# Minibinder design against a phage integrase N-terminal domain

The binder covers a largely helical surface, rich in arginine and edged by loops, on a phage integrase N-terminal SAM-like domain-containing protein from Bacillaceae. All structures and outcomes here are model predictions, and none comes from an experiment.

Target sequence: MKRTRFLTKDEQQKLNSVDKKVHYVTDWTSAMEMFLKDCEIRGLRESTSFYYVKETRMIFRYWEEQELDISPDQLTSVHITDLILYMKNKKELSPSSINIRLRAFKTVLKWLYDNKKVPINAGDGVKRRNCSMRMR

Starting minibinder, 93 residues: EELKDFLEGAIGLLRDPDLSPEDKADVLLDVIEAFFGEYGEPFSFSSPESYEQLSEIRRYFEENRGELSDSDISEFASTMISILEDFLKELEQ

Co-folded model of the target and the binder:
Amino acid sequence: MKRTRFLTKDEQQKLNSVDKKVHYVTDWTSAMEMFLKDCEIRGLRESTSFYYVKETRMIFRYWEEQELDISPDQLTSVHITDLILYMKNKKELSPSSINIRLRAFKTVLKWLYDNKKVPINAGDGVKRRNCSMRMR
Amino acid sequence: EELKDFLEGAIGLLRDPDLSPEDKADVLLDVIEAFFGEYGEPFSFSSPESYEQLSEIRRYFEENRGELSDSDISEFASTMISILEDFLKELEQ
């Protein structure tokens, strides 16, 4: 929509309805820009949205170090499991640090999925690292 | 550096009003586990008042076995943010 700042509710609903087919986001820059725009619309503090971007960029750095090129529309839970192992074994992050970084990334992934930007929520069902961290 | 990243991450998550109370409780637990397990004694020595507040939150979680009300979680999140911000400030001196 070339005039998104002028869209009415009806026009937004029509756009969402027409675009639900197969227009998944294929690059992380676009995905994160959409996420940030939504954060601004929701009235999130800039400091809060900045943390999500910062944590997600760290994930991109981990993939870059491994020479992996995983686009948002191709991301699966297996990639998340491999990421956890990388953080644990190669970066030697503590369980708590892994959980915090993963939580931030999962929040972004859930938003992308709920808003039809990616075909699956790769973070769904991936458990916390450490049995003592079970809440339920 | 890892500690600083951890503190900033936890603060960011706890400040998100759209993060579910269940997810916020997980973050609170991650912080508690870090301070009493991973960062332990140095923290208790440098910030005794904050250590006592964390100990109170920890006891509440243990007594309720993770069955916290949404309002309890919100109150603990606000307290935790303050504790973590003070800690972050100490690390940056």
């Amino acid at each position: 929509m070339k005039r998104t700042r002028f869209l009415t509710k009806d026009e937004q609903q029509k756009l969402n309805s027409v675009d639900k087919k197969v227009h998944y986001v294929t690059d992380w820059t676009s995905a994160m820009e959409m996420f940030l725009k939504d954060c601004e619309i929701r009235g999130l503090r800039e400091s809060t949205s900045f943390y999500y971007v910062k944590e997600t960029r760290m994930i991109f750095r981990y993939w870059e170090e491994q020479e992996l090129d995983i686009s948002p529309d191709q991301l699966t839970s297996v990639h998340i499991t491999d990421l956890i192992l990388y953080m644990k074994n190669k970066k030697e992050l503590s369980p708590s640090s892994i959980n915090i970084r993963l939580r931030a990334f999962k929040t972004v992934l859930k938003w992308l999925y709920d808003n039809k930007k990616v075909p699956i929520n790769a973070g769904d069902g991936v458990k916390r690292r450490n049995c003592s961290m079970r809440m339920r | 550096e890892e500690l600083k990243d951890f503190l900033e991450g936890a603060i960011g998550l706890l400040r998100d009003p759209d993060l579910s109370p269940e997810d916020k409780a997980d973050v609170l637990l991650d912080v508690i586990e870090a301070f009493f397990g991973e960062y332990g004694e140095p923290f208790s020595f440098s910030s005794p008042e904050s250590y006592e507040q964390l100990s109170e939150i920890r006891r509440y979680f243990e007594e309720n076995r993770g069955e916290l009300s949404d309002s309890d979680i919100s109150e603990f999140a606000s307290t935790m943010i303050s504790i973590l911000e003070d800690f972050l400030k100490e690390l940056e001196q």

The binder meets this surface mainly through its first two helices and the loop between them. Each candidate edits the running best. Residues are the binder's unless marked as the target's.

## 1. L13I and E38S

Relative to the running best, L13I with E38S is likely to be very detrimental to binding. L13 in helix 1 rests against target Y52, I100, R103 and A104, while E38 in helix 2 grazes target S94. The candidate has no reliable placement. Isoleucine branches nearer the backbone and may fit this patch poorly, but neither edit is isolated.

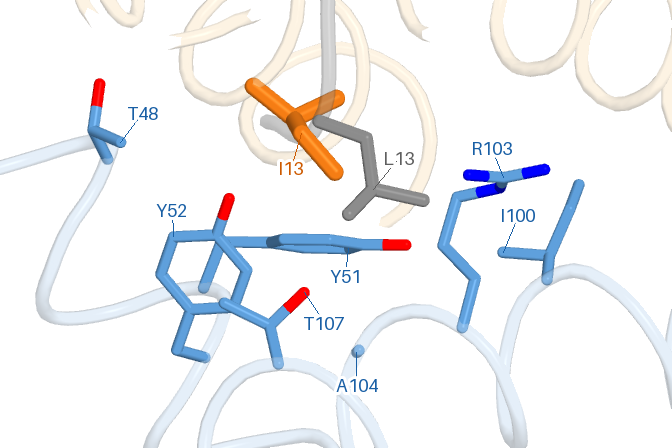
L13I near target Y52, I100, R103 and A104, with the old side chain gray, the new one orange and target residues blue. These views use one predicted model apiece and draw its polar contacts as dashes; only those that persist from model to model count as bonds in the text.

## 2. E33P, A34R and E38R

For E33P, A34R and E38R, the predicted call is sharply reduced binding. In helix 2, E33 leans on target M133, and A34 and E38 skim target S96 and S94. The binding mode becomes uncertain. Proline may disrupt the helix, and the arginines bring bulk and positive charge to an already basic surface.

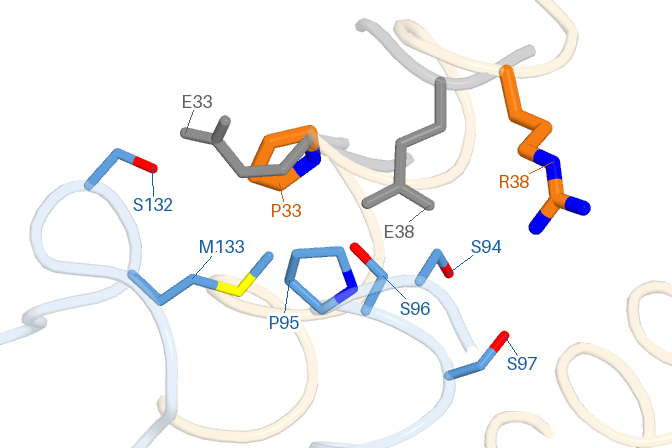
E33P and E38R, laid onto the earlier design's pose, near target S94, S96 and M133.

## 3. F6Y and E33D

Applied to this binder, F6Y with E33D is predicted to be detrimental. F6 in helix 1 lies against target S96 and I100, and no dependable pose remains. Tyrosine's hydroxyl may suit that spot poorly, or the shorter aspartate may miss target M133.

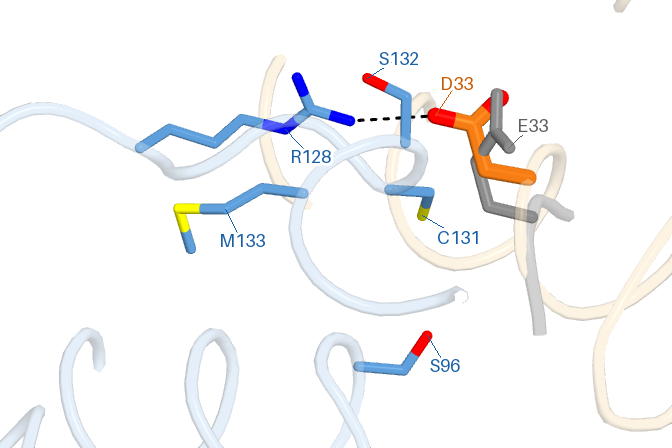
E33D near target C131, S132 and M133.

## 4. I11K, R15N and A34P

I11K, R15N and A34P together are likely to be highly detrimental. In helix 1, I11 has no stable target contact and R15 sits near the like-charged target R45. The model cannot place the candidate confidently. Proline in helix 2, beside target S96, is a plausible cause that could mask any relief of repulsion.

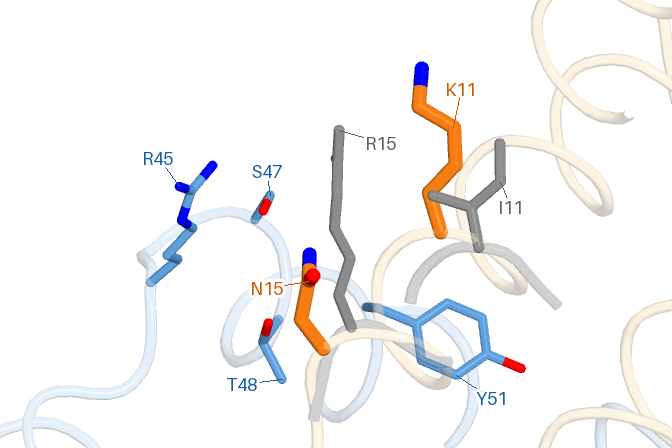
R15N and I11K near target R45, T48 and Y51.

## 5. E33N

The predicted call on E33N is enhanced binding. The side chain trades its contact with target M133 for one with target C131, and Y39 gains a hydrogen bond to target S97. A short, neutral amide appears to suit this loop better than glutamate. E33N is carried forward.

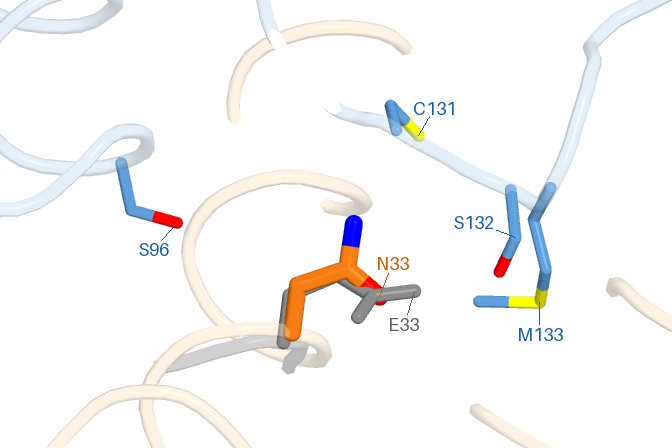
E33N near target S96, C131 and M133.

## 6. D5E and F6L

On this binder, D5E with F6L is predicted to be roughly neutral. D5 only brushes target K54, E55 and R101 in the running best, whereas the longer E5 forms a salt bridge with that arginine. L6 keeps target S96 and S97 but loses target I100, and D16 gains a salt bridge to target R42. Gains and losses may cancel, and neither edit is kept.

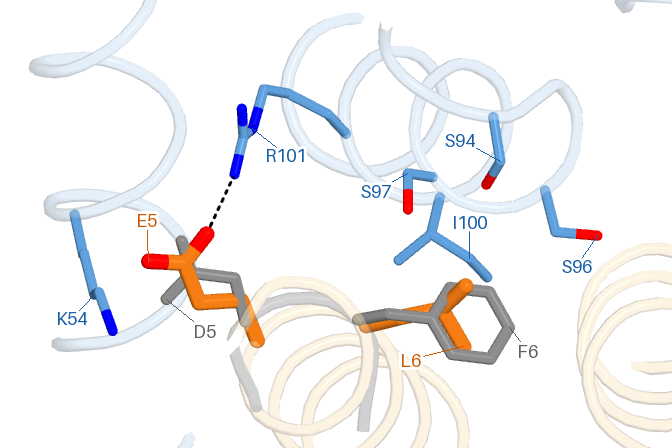
F6L and D5E near target K54, S96, I100 and R101.

## 7. F6N, D23Q and Y39S

F6N, D23Q and Y39S are likely to weaken binding greatly. They remove the ring against target I100, helix 2's D23 salt bridge to target R103, and the tyrosine that hydrogen-bonds to target S97. No trustworthy pose emerges, and the losses cannot be separated.

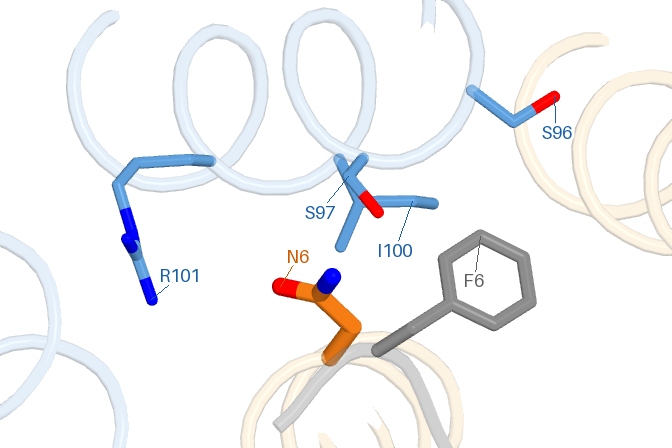
F6N, laid onto the earlier design's pose, near target S96, S97 and I100.

## 8. A34G, R58K and E62Q

For A34G, R58K and E62Q, the prediction is enhanced binding. Where A34 merely grazes target S96, G34 makes a backbone hydrogen bond to it, perhaps because losing the methyl allows a closer approach. In helix 3, position 58 shifts its faint contact from target M133 to M135, and Q62 gives up the glutamate's contact with target M133. All three are carried forward and share the credit.

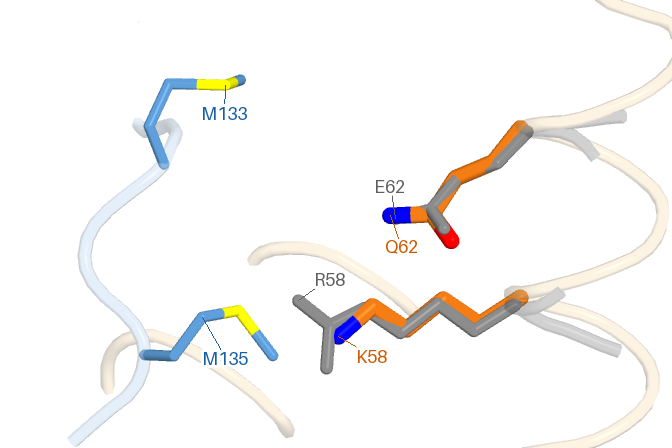
E62Q and R58K near target M133 and M135.

## 9. E8Y and D30Y

Applied together, E8Y and D30Y are predicted to be very detrimental, and leave the pose unresolved. E8 in helix 1 forms a salt bridge with target K54. D30 in helix 2 pairs with target R128, hydrogen-bonds to target N99 and, through the backbone, S96, and touches target I100. Bulky, uncharged tyrosines cannot supply those salt bridges and may crowd the site.

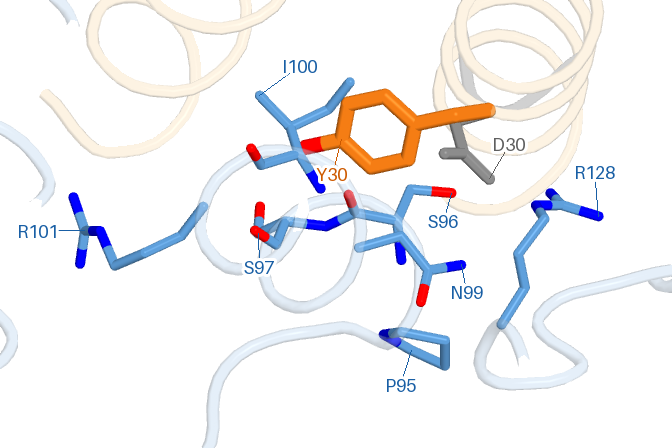
D30Y, laid onto the earlier design's pose, near target S96, N99, I100 and R128.

## 10. R15V and E38A

Relative to the running best, R15V with E38A is likely to be detrimental. E38 by now hydrogen-bonds to target S94 and S96, while A38 makes no lasting contact. Position 15 remains peripheral, with valine skimming target R45 as well as T48. The lost hydrogen bonds are the likelier cause, although D16 gains contact with target T48.

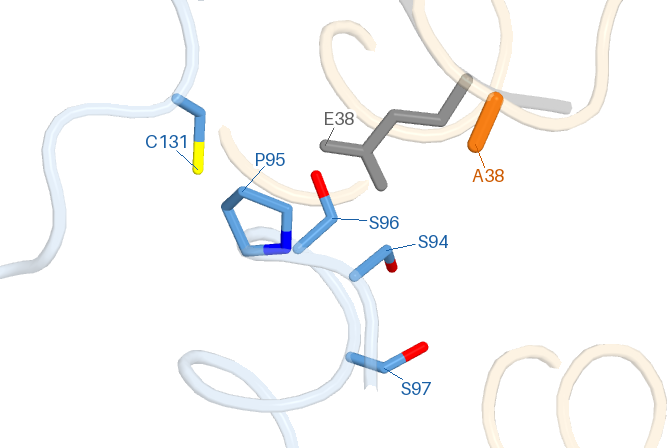
E38A near target S94, S96 and S97.

## 11. R15Q, D30N and N33Q

The predicted call on R15Q, D30N and N33Q is much reduced binding, with no settled pose. R15 has little contact to lose, and glutamine lengthens the side chain resting on target C131. D30N keeps its shape but loses the charge that pairs with target R128, which suggests, without isolating it, that this charge matters.

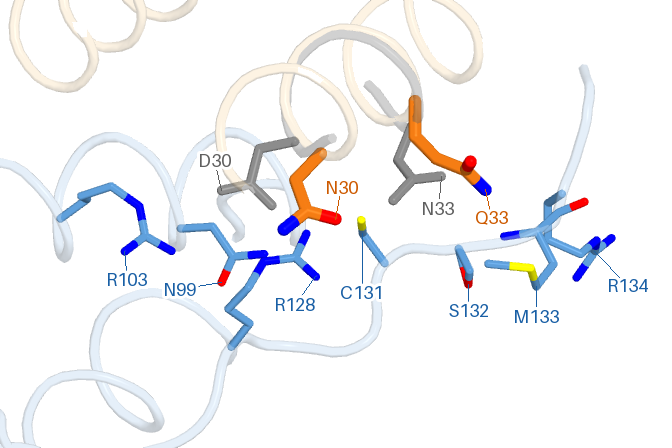
D30N and N33Q, laid onto the earlier design's pose, near target N99, R128 and C131.

## 12. D5N, D23N and F36I

On this binder, D5N, D23N and F36I are predicted to be strongly detrimental. D5 now forms salt bridges with target K54 and R101, and D23 with target R103. F36 in helix 2 has no consistent target contact. The candidate's placement is unreliable, plausibly because neutral amides cannot replace those charge pairs.

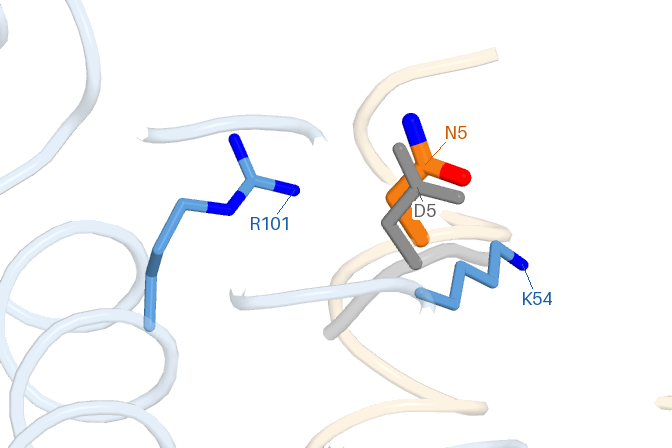
D5N near target K54 and R101.

## 13. G12A and G37V

G12A with G37V is likely to be beneficial for binding. G12 in helix 1 hardly reaches target T48 and Y51, while A12 nestles against both and makes a backbone hydrogen bond to the threonine. Position 37 in helix 2 has no firm contact before or after. R15 and D16 gain contact with target R45 and L44, L13 and P17 lose target A104 and L44, and D5 nears the like-charged target E55. The alanine may fill a gap and steady its helix, though it is not tested alone. Both edits are carried forward.

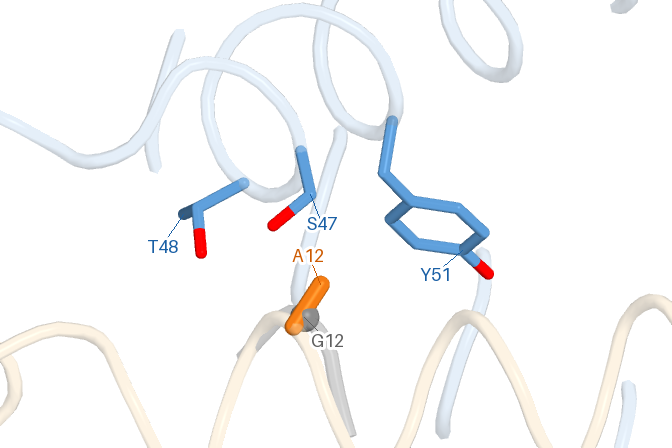
G12A near target S47, T48 and Y51.

## 14. L29I

The predicted call on L29I is essentially no change. In helix 2, L29 brushes target R128 and M135, and I29 sits more fully against the methionine. That contact appears to add little, and the edit is not kept.

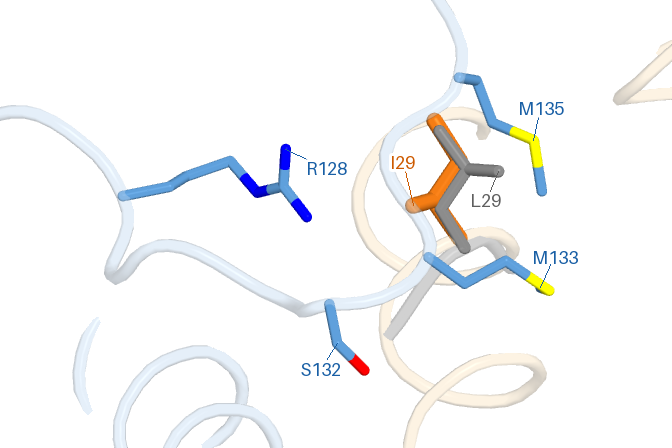
L29I near target R128, M133 and M135.

## 15. E2A, A12G and V27M

Applied here, E2A, A12G and V27M are predicted to be highly detrimental. E2, at the start of helix 1, touches target L93 and hydrogen-bonds to target S97 and the S94 backbone. A12G removes the methyl against target T48 and Y51, and V27M lengthens a helix 2 side chain near target I100 and R103. No clear pose survives. Earlier designs dock with G12, so losing the glutamate or crowding from methionine may matter more.

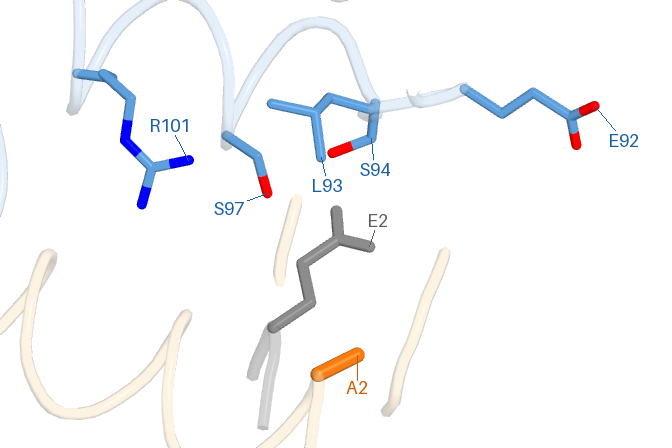
E2A near target L93, S94 and S97.

## 16. L29G and Y39F

Relative to the running best, L29G with Y39F is likely to be beneficial. G29 drops the faint contacts with target R128 and M135. Lacking the hydroxyl, F39 loses the hydrogen bonds to target S94 and S97 and only skims them. V37 gains contact with target M133, while D30 loses target I100. These contacts do not readily explain the gain. Both edits are carried forward.

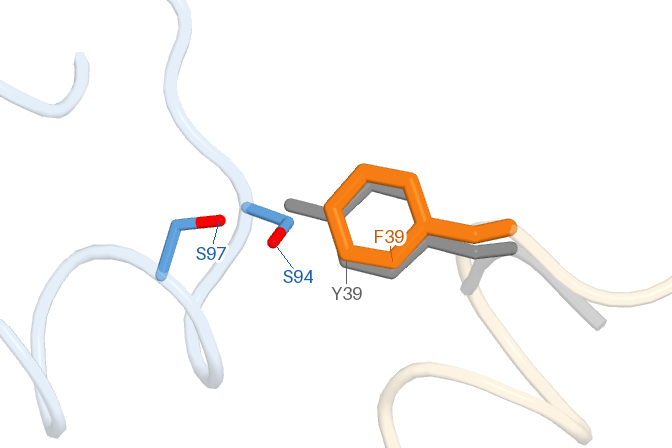
Y39F near target S94 and S97.

## 17. F6L

For F6L alone, the predicted call is reduced binding. Leucine still touches target S96 and I100, but the interface shifts. D16 loses target T48 and V37 loses target M133, while L13 gains target Y51 and A104, D16 pairs with target R42, and D5 moves away from target E55. The contacts give no clear cause. Phenylalanine may fill the site better, a difference that D5E could have offset in candidate 6. F6 stays.

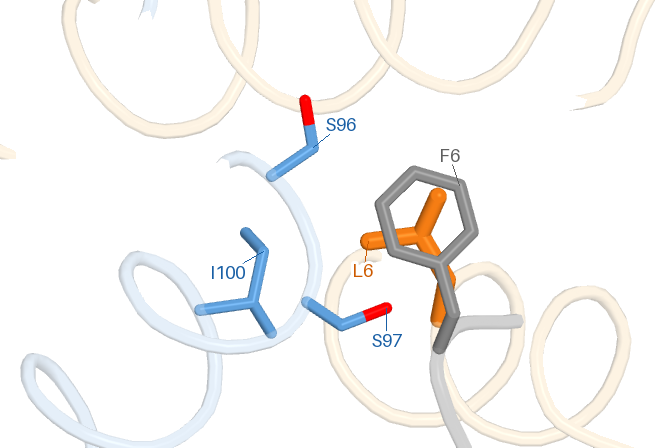
F6L near target S96, S97 and I100.

## The best design

Candidate 16 is the best overall, with a confidently modelled interface and far better predicted binding than the start. It carries G12A, L29G, E33N, A34G, G37V, Y39F, R58K and E62Q.

Final sequence: EELKDFLEGAIALLRDPDLSPEDKADVLGDVINGFFVEFGEPFSFSSPESYEQLSEIKRYFQENRGELSDSDISEFASTMISILEDFLKELEQ

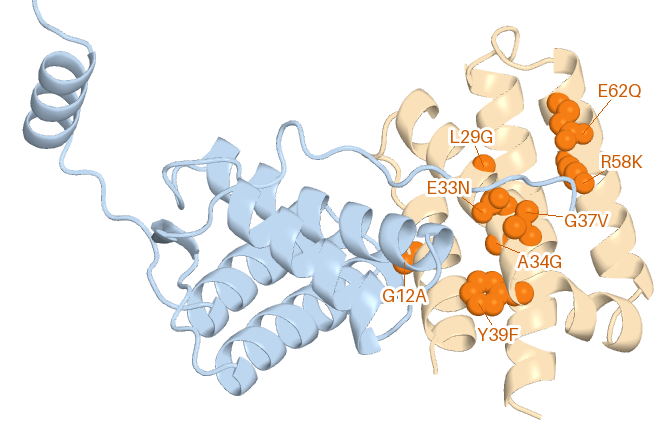
The final complex, with the target pale blue, the binder pale orange and side chains that differ from the start as orange spheres.

## What this target wants

The predictions favor acidic side chains facing the target's basic ones: D5 and E8 at target K54, D5 also at target R101, D18 at target R42, D23 and D26 at target R103, and D30 at target R128. They favor F6 and L13 as hydrophobic contacts on target I100, with a small A12 against target T48 and Y51.

Around target S94, S96 and S97, the preferred design offers hydrogen bonds from E2, E38, N33 and the backbone of G34. N33 also rests on target C131 and is the only gain shown by a lone edit. Position 29 appears tolerant, and the hydroxyl at 39 dispensable.

The predictions argue against neutralizing the interface acids at 2, 5, 8, 23, 30 and 38, replacing F6, or putting proline or arginine in the stretch of helix 2 near target S96. Most of these warnings come from combined edits, so they are firmer as patterns than for any one position.